# Fitting a nanobody to LYR motif-containing protein 5A

The surface this nanobody covered on LYR motif-containing protein 5A, from leotiomyceta, was made of helices and a short stretch of loop. It mixed leucines and aromatic rings with charged side chains, most of them positive.

Target sequence: MSSSTSLRHQVIRIYKELLYLGREYPLGYDYFRPRLHKAFSSKANLTSETEIKKGIESAEYVKKEIEALYYLKRYRALKQRYSTPQ

Starting nanobody: EVQLVESGGGLVQPGRSLTLSCAASGFTISGIIMGWYRQAPGKQRELVAAIVYGETNYADSVKGRFTISRDNAKNSIYLQMNSLRPEDTALYYCAAVDISRLEKYWGQGTQVTVSS

Co-folded model of the target and the binder:
């Protein structure tokens, strides 16, 4: 399995993961999806393995930032359920 | 091209207030995830507050004392820090995540020191 085949699978996976997260984006999916599509489309012609890896890392970071936003909301809700009543 | 410039840090006494500002240039902040992070000496950088449109989130350590806000007309975000404590001493960074570019941007940081 070549490095470029593996990188393509990683790009597709991170794109799908971001689409899924976008469903609950505060400004709505209609805001999120076109911008995500544009970002991936603008990077679609990268051929350098180094540049593709940098793009994946940037996308993974964006995913983590969105998850952190959602996590802070979810963590607070879980804390109320599982914490000592106060 | 893209810049985030923090300001408003300084030396303050415990129990006092400060307002941090972050001015963005090279992009429009509306619809962008914006946040404040801080890094104390010898510690990892931690998320303090985040805002995207009308939704805000805070770390437990600052909830009730800190308020993040956004002014789209000035293309800026703010962090109102009340009831400051010595443990709030840190270098405070503004950060932005732009979905349309899949990019994260950082400012240079502004120092907040809370000491008697």
């Amino acid at each position: 399995m070549s490095s470029s085949t593996s990188l393509r699978h990683q790009v597709i996976r991170i794109y799908k993961e971001l689409l899924y997260l976008g469903r609950e984006y505060p400004l709505g999916y209609d805001y999120f999806r076109p911008r995500l599509h544009k970002a991936f489309s603008s990077k679609a012609n990268l051929t350098s393995e180094t540049e593709i890896k940098k793009g994946i890392e940037s996308a993974e970071y964006v995913k983590k930032e969105i998850e952190a936003l959602y996590y802070l909301k979810r963590y607070r809700a879980l804390k109320q359920r599982y914490s000592t009543p106060q | 091209e893209v810049q985030l410039v923090e300001s408003g840090g300084g030396l303050v006494q415990p129990g006092r207030s400060l307002t941090l500002s972050c001015a963005a240039s090279g992009f429009t902040i509306s619809g962008i995830i914006m946040g404040w992070y801080r890094q104390a000496p010898g510690k990892q950088r931690e998320l303090v507050a985040a805002i995207v449109y009308g939704e805000t989130n805070y770390a437990d350590s600052v909830k009730g004392r800190f308020t993040i806000s956004r002014d789209n007309a000035k293309n800026s975000i703010y962090l109102q820090m009340n009831s400051l404590r010595p443990e709030d001493t840190a270098l405070y960074y503004c950060a932005a995540v732009d979905i349309s570019r899949l990019e994260k941007y950082w400012g240079q940081g502004t120092q907040v020191t809370v000491s008697s």

All structures were computed, and each change in binding reflects a model's assessment of the interface rather than a measurement. Numbering runs sequentially along each chain, not by an antibody scheme. Each variant was compared with the reference, the best design up to that point. The first reference was the starting nanobody, which could not be placed reliably on the target.

## Gly31Tyr

Binder Gly31, in CDR1, had no dependable contacts to inspect. With tyrosine swapped in, the nanobody was predicted to bind much like the reference. Its position on the target remained uncertain.

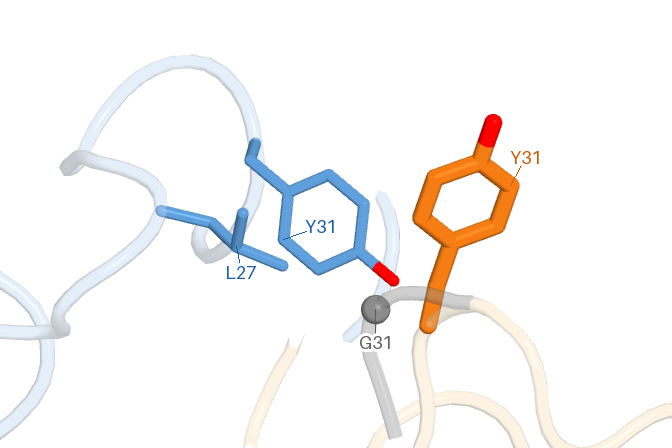
Gly31Tyr with target Leu27 and Tyr31, showing the old residue in gray, the new side chain in orange and the target's residues in blue. Throughout, dashed lines are the polar contacts of just the one model drawn; the text follows the consensus of the predictions, so the two can differ.

## Lys104Trp

This replacement put a large ring in place of CDR3's Lys104, whose partners were unknown. Frankly, the prediction looked like a step backward. Bulk may have been unwelcome, but there was no trustworthy structure to check.

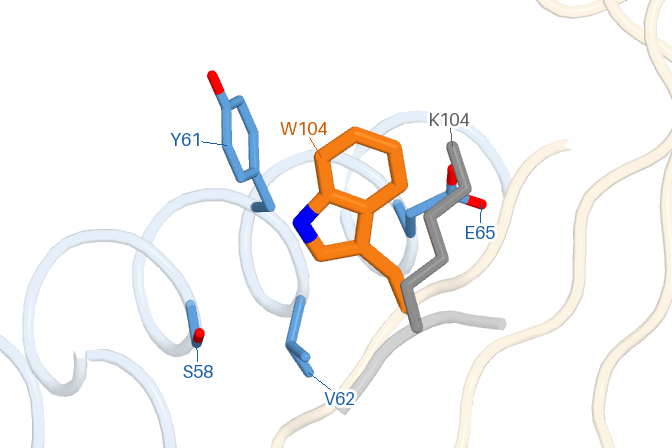
Lys104Trp with target Ser58, Tyr61, Val62 and Glu65.

## Leu102Tyr

Leu102, also in CDR3 and without assignable contacts, became tyrosine. The replacement weakened predicted binding. The complex stayed unresolved, so a poor fit for the larger, more polar ring is only a guess.

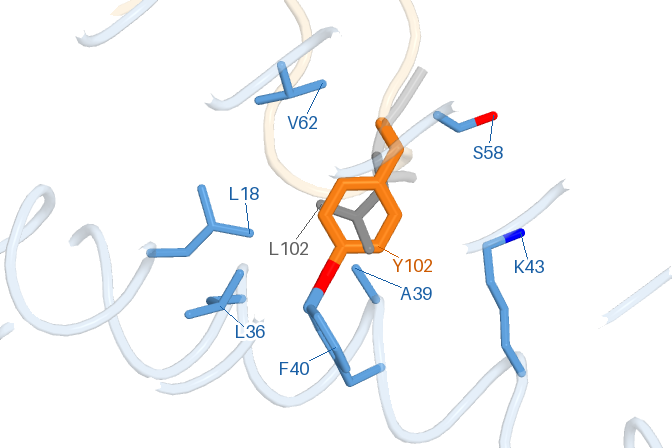
Leu102Tyr with target Leu18, Leu36, Ala39, Phe40, Lys43, Ser58 and Val62.

## Arg101Glu

Glutamate reversed the charge of CDR3's Arg101, which had no established partner. If tested, this variant would be expected to come out about level with the reference. No clear charge preference emerged.

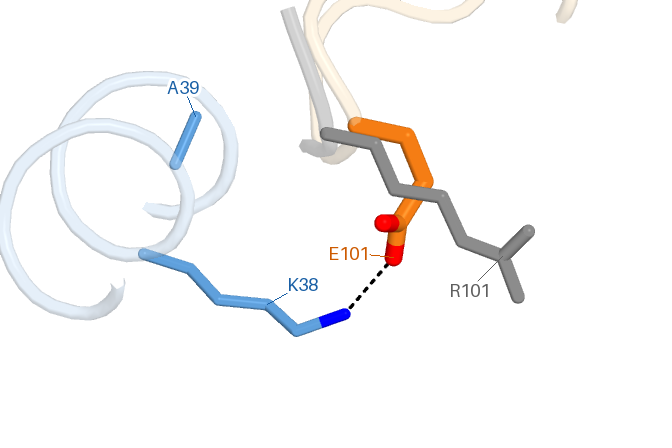
Arg101Glu with target Lys38 and Ala39.

## Val97Met

Val97 in CDR3, its surroundings uncertain, gave way to the longer, flexible methionine. The computed verdict was neutral, with no reliable contacts to explain it.

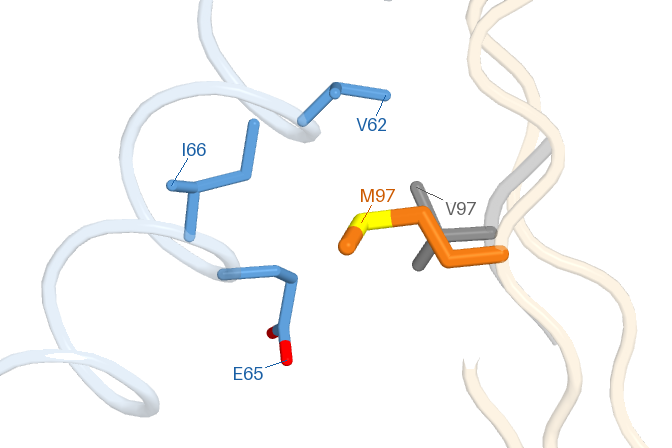
Val97Met with target Val62, Glu65 and Ile66.

## Asn57Asp

In CDR2, Asn57 had no known partners when it became aspartate, similar in shape but negative. Predicted affinity stayed roughly flat. The added charge did not settle the nanobody's placement.

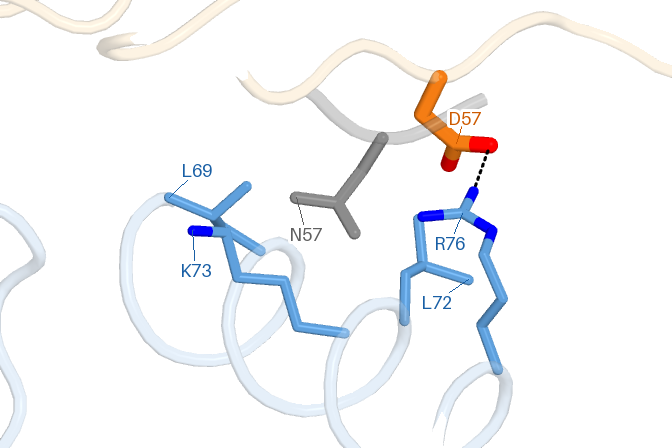
Asn57Asp with target Leu69, Leu72, Lys73 and Arg76.

## Arg101Met

Binder Arg101, its contacts still undefined, was exchanged for a long, uncharged side chain. With methionine there, modelled binding ended up about where it had been. The positive charge seemed dispensable in this background.

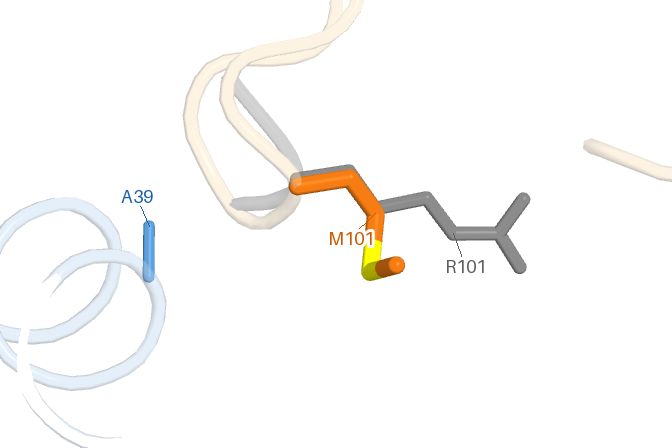
Arg101Met with target Ala39.

## Arg101Trp

The same arginine next became tryptophan. In the prediction, this looked like a wash. Acidic, flexible and aromatic replacements had all made little difference, suggesting that the position mattered little while the nanobody lacked a definite placement.

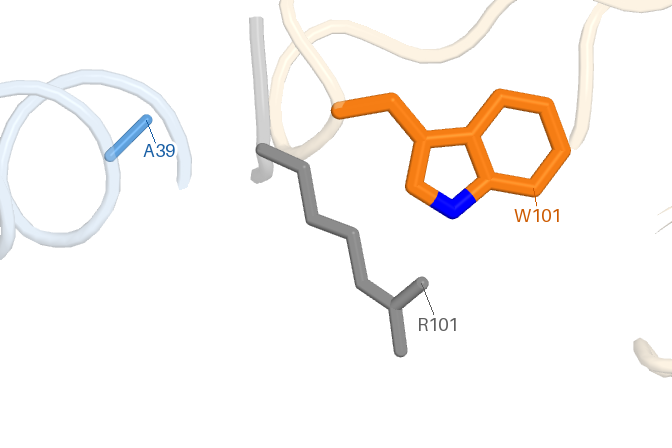
Arg101Trp with target Ala39.

## Val97Trp

Binder Val97, still without clear neighbors on the target, also became tryptophan. This replacement reduced computed binding. A rigid double ring may have been harder to accommodate than methionine, though the complex was too uncertain to show it.

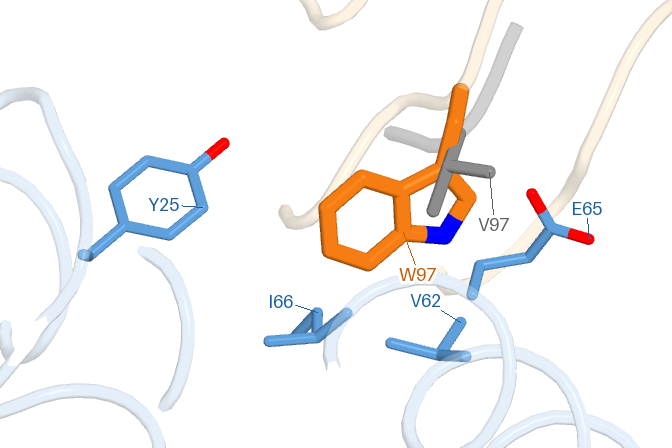
Val97Trp with target Tyr25, Val62, Glu65 and Ile66.

## Tyr53Gly

Glycine removed the side chain of CDR2's Tyr53, whose contacts were likewise unknown. Put to a test, this variant would be expected to finish ahead of the reference.

The nanobody now had a credible placement, in which Gly53 only grazed target Leu27. So faint a contact hardly explains the gain. Perhaps the tyrosine had obstructed the approach, or glycine let the loop adopt a more suitable shape. Tyr53Gly was carried forward as the reference.

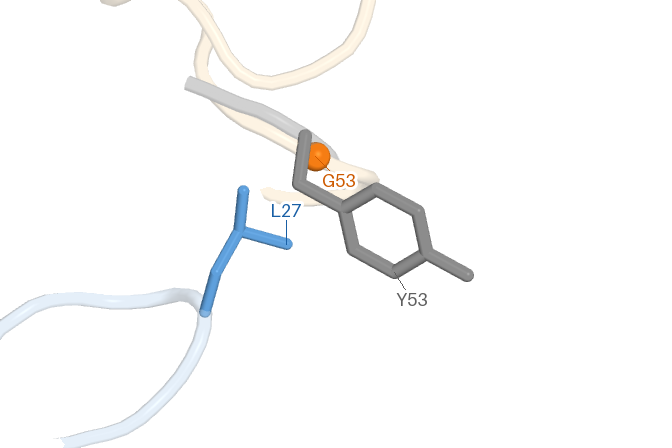
Tyr53Gly with target Leu27.

## Lys104Ser

Binder Lys104, which now lay against target Glu65 and formed a salt bridge with it, was shortened to serine. The computed verdict was a gain.

Ser104 hydrogen-bonded to Glu65, while binder Tyr37 lost its own hydrogen bond to that glutamate. Binder Leu102 gained contact with target Leu36, and binder Trp106 with Glu65. A small polar residue probably let its neighbors settle closer, outweighing the lost salt bridge. The reference became Tyr53Gly + Lys104Ser.

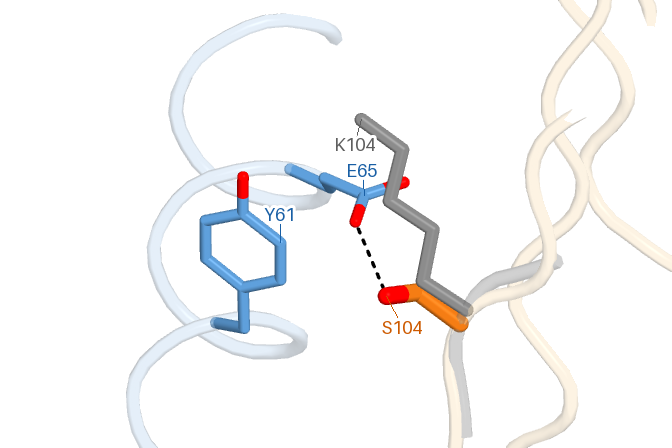
Lys104Ser with target Tyr61 and Glu65.

## Ile33Phe

Ile33 in CDR1 rested against target Tyr25 and Leu69 before its replacement by phenylalanine. Predicted affinity went up.

The ring kept Leu69 and traded Tyr25 for Glu65. Elsewhere, binder Val52 reached target Leu69, and binder Leu102 added target Leu18 and Val62, although a backbone hydrogen bond from binder Gly31 to target Tyr31 disappeared. The likely benefit was better hydrophobic packing spread across the loops. Ile33Phe joined the two earlier replacements in the reference.

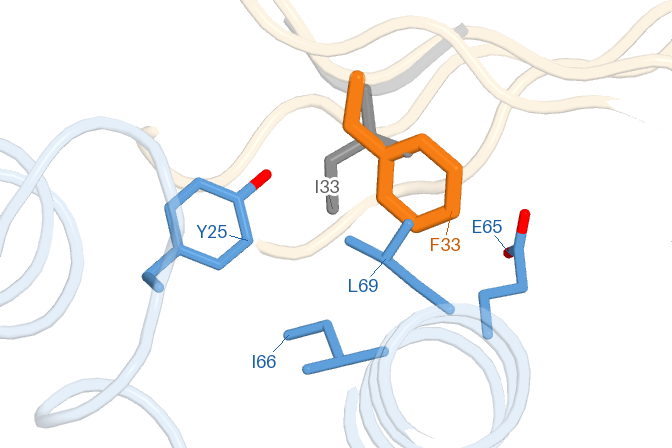
Ile33Phe with target Tyr25, Glu65, Ile66 and Leu69.

## Glu103Asp

Glu103 in CDR3 made only glancing contact with target Ser58 and Val62. Swapping in the shorter aspartate left the nanobody predicted to bind about as well as the reference.

Asp103 formed a hydrogen bond to Ser58. Such a bond may bring little net benefit when both partners must give up bonds to water. The reference kept its glutamate.

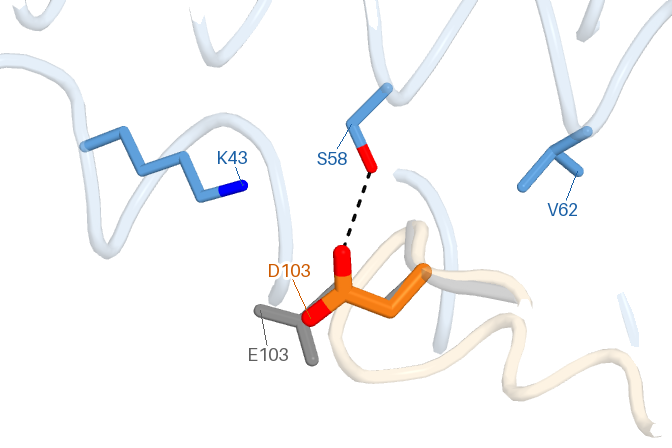
Glu103Asp with target Lys43, Ser58 and Val62.

## Ser104Tyr

Tyrosine replaced binder Ser104, the hydrogen-bond partner of target Glu65. As modelled, the variant looked like a setback.

The ring leaned on target Ser58 and Tyr61 instead. Binder Tyr37 now touched and hydrogen-bonded to Glu65, and binder Val52 met target Tyr25, but these additions did not compensate. Since tryptophan had also fared poorly here and serine had beaten lysine, the position probably suited a small side chain. Serine stayed.

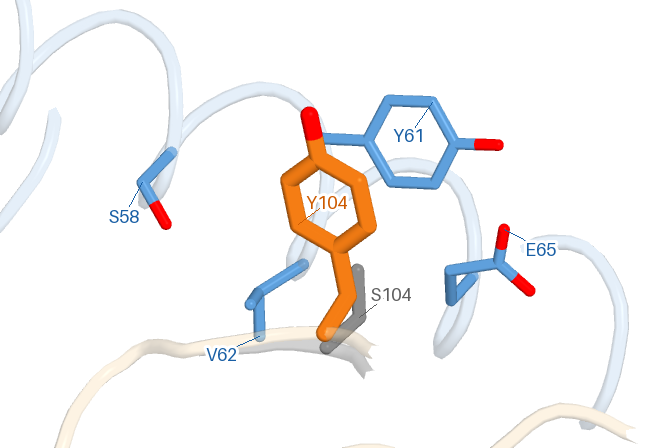
Ser104Tyr with target Ser58, Tyr61, Val62 and Glu65.

## Val97Trp in the updated reference

Binder Val97, now seen to sit against target Glu65, was again changed to tryptophan. The replacement weakened predicted binding to the target.

Trp97 touched more of the target, spanning Tyr61, Val62 and Glu65. Binder Tyr37 gained a hydrogen bond to Glu65, and binder Val52 a contact with target Tyr25. However, binder Ser104 lost its bond to Glu65, and binder Leu102 lost target Leu18. The large ring plausibly displaced the rest of CDR3, consistent with its earlier result. Valine was retained.

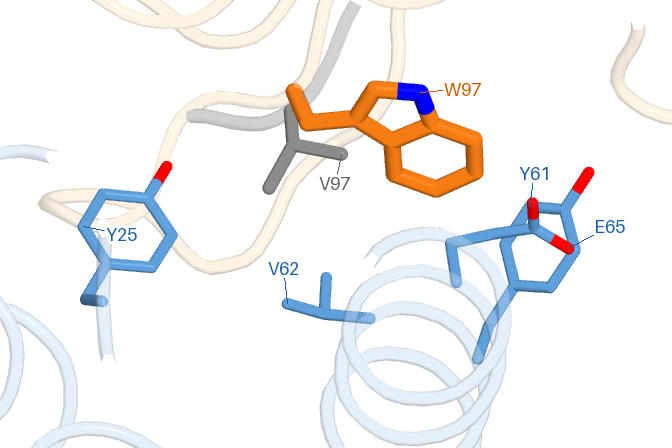
Val97Trp with target Tyr25, Tyr61, Val62 and Glu65.

## Thr56Ala

Thr56 in CDR2, which made a backbone hydrogen bond to target Arg76, was trimmed to alanine. In a test, the variant would be expected to roughly match the reference.

Ala56 had no persistent contact with the target, and neighboring Asn57 also lost its hydrogen bond to Arg76. These links to a flexible arginine apparently contributed little. The replacement was not kept.

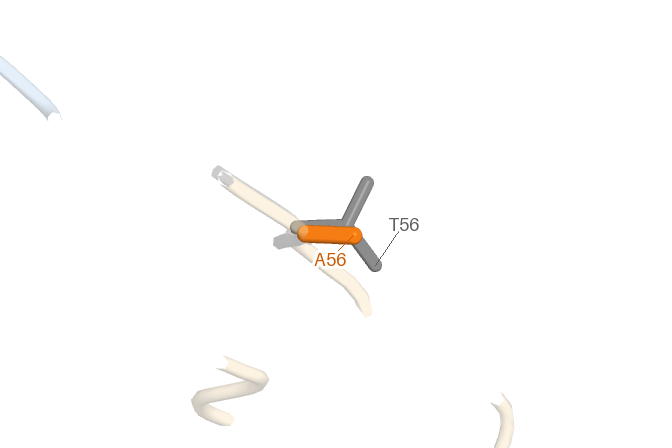
Thr56Ala, with no target residue near enough to be drawn.

## Glu55Tyr

Glu55 in CDR2 formed salt bridges with target Lys73 and Arg76 before becoming tyrosine. The predicted verdict was no clear change.

Tyr55 lay against target Pro26. Binder Gly31 regained its backbone hydrogen bond to target Tyr31, binder Val52 touched target Tyr25, and binder Asn57 moved its hydrogen bond from target Arg76 to the backbone of Leu72. Either these contacts offset the lost salt bridges, or the bridges were worth little to begin with. The reference was unchanged.

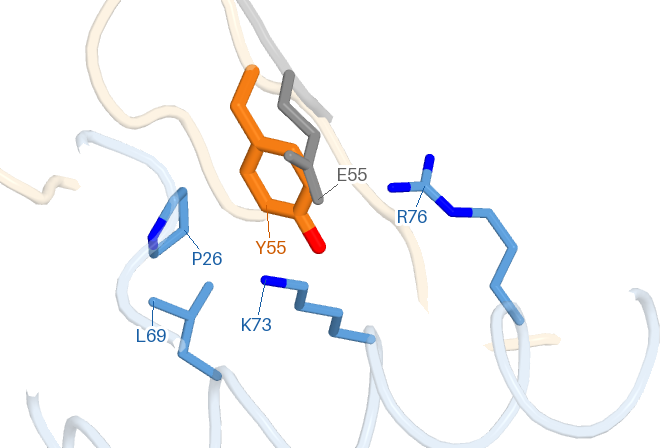
Glu55Tyr with target Pro26, Leu69, Lys73 and Arg76.

## Tyr53Gly + Lys104Ser + Ile33Phe

The best design overall carried these three replacements. It was predicted to bind far better than the starting nanobody, through a confidently modelled interface.

Final sequence: EVQLVESGGGLVQPGRSLTLSCAASGFTISGIFMGWYRQAPGKQRELVAAIVGGETNYADSVKGRFTISRDNAKNSIYLQMNSLRPEDTALYYCAAVDISRLESYWGQGTQVTVSS

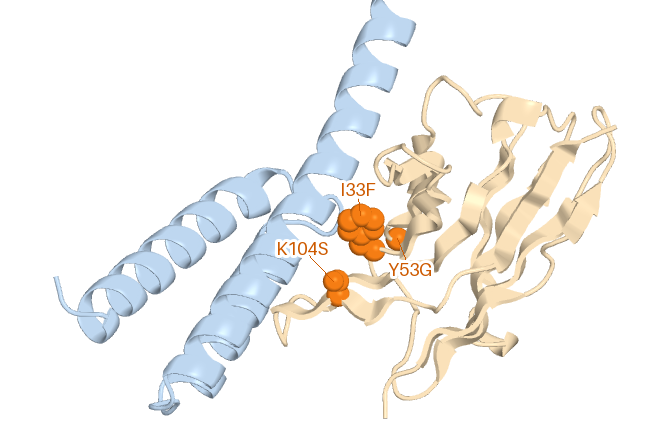
The whole final complex, with the target in pale blue, the binder in pale orange and the side chains that differ from the start as orange spheres.

## What this target wants from a binder

The predictions favored a hydrophobic CDR3 anchor. Binder Leu102 nestled among target Leu18, Leu36, Ala39, Phe40 and Val62, while binder Ile99, never varied, met target Tyr25, Phe32, Arg35 and Leu36. Around target Glu65, the preferred binder residues were aromatic Phe33, compact Val97 and small, hydrogen-bonding Ser104, accompanied by framework Trp106.

In CDR2, the predictions favored glycine over tyrosine at 53, beside a Val52 that covered target Pro26, Leu27 and Leu69. The polar links from binder positions 55 to 57 to target Lys73 and Arg76 looked negotiable. Framework Leu47 touched target Ala68 and Leu72, and framework Asp60 engaged target Tyr75 and Lys79, though neither was probed by a replacement.

The replacements to avoid, by these predictions, were large aromatics at binder positions 97, 102 and 104. At 97 and 104, a bigger ring touched more of the target yet lowered modelled binding, so a side chain is best judged together with what happens to its neighbors.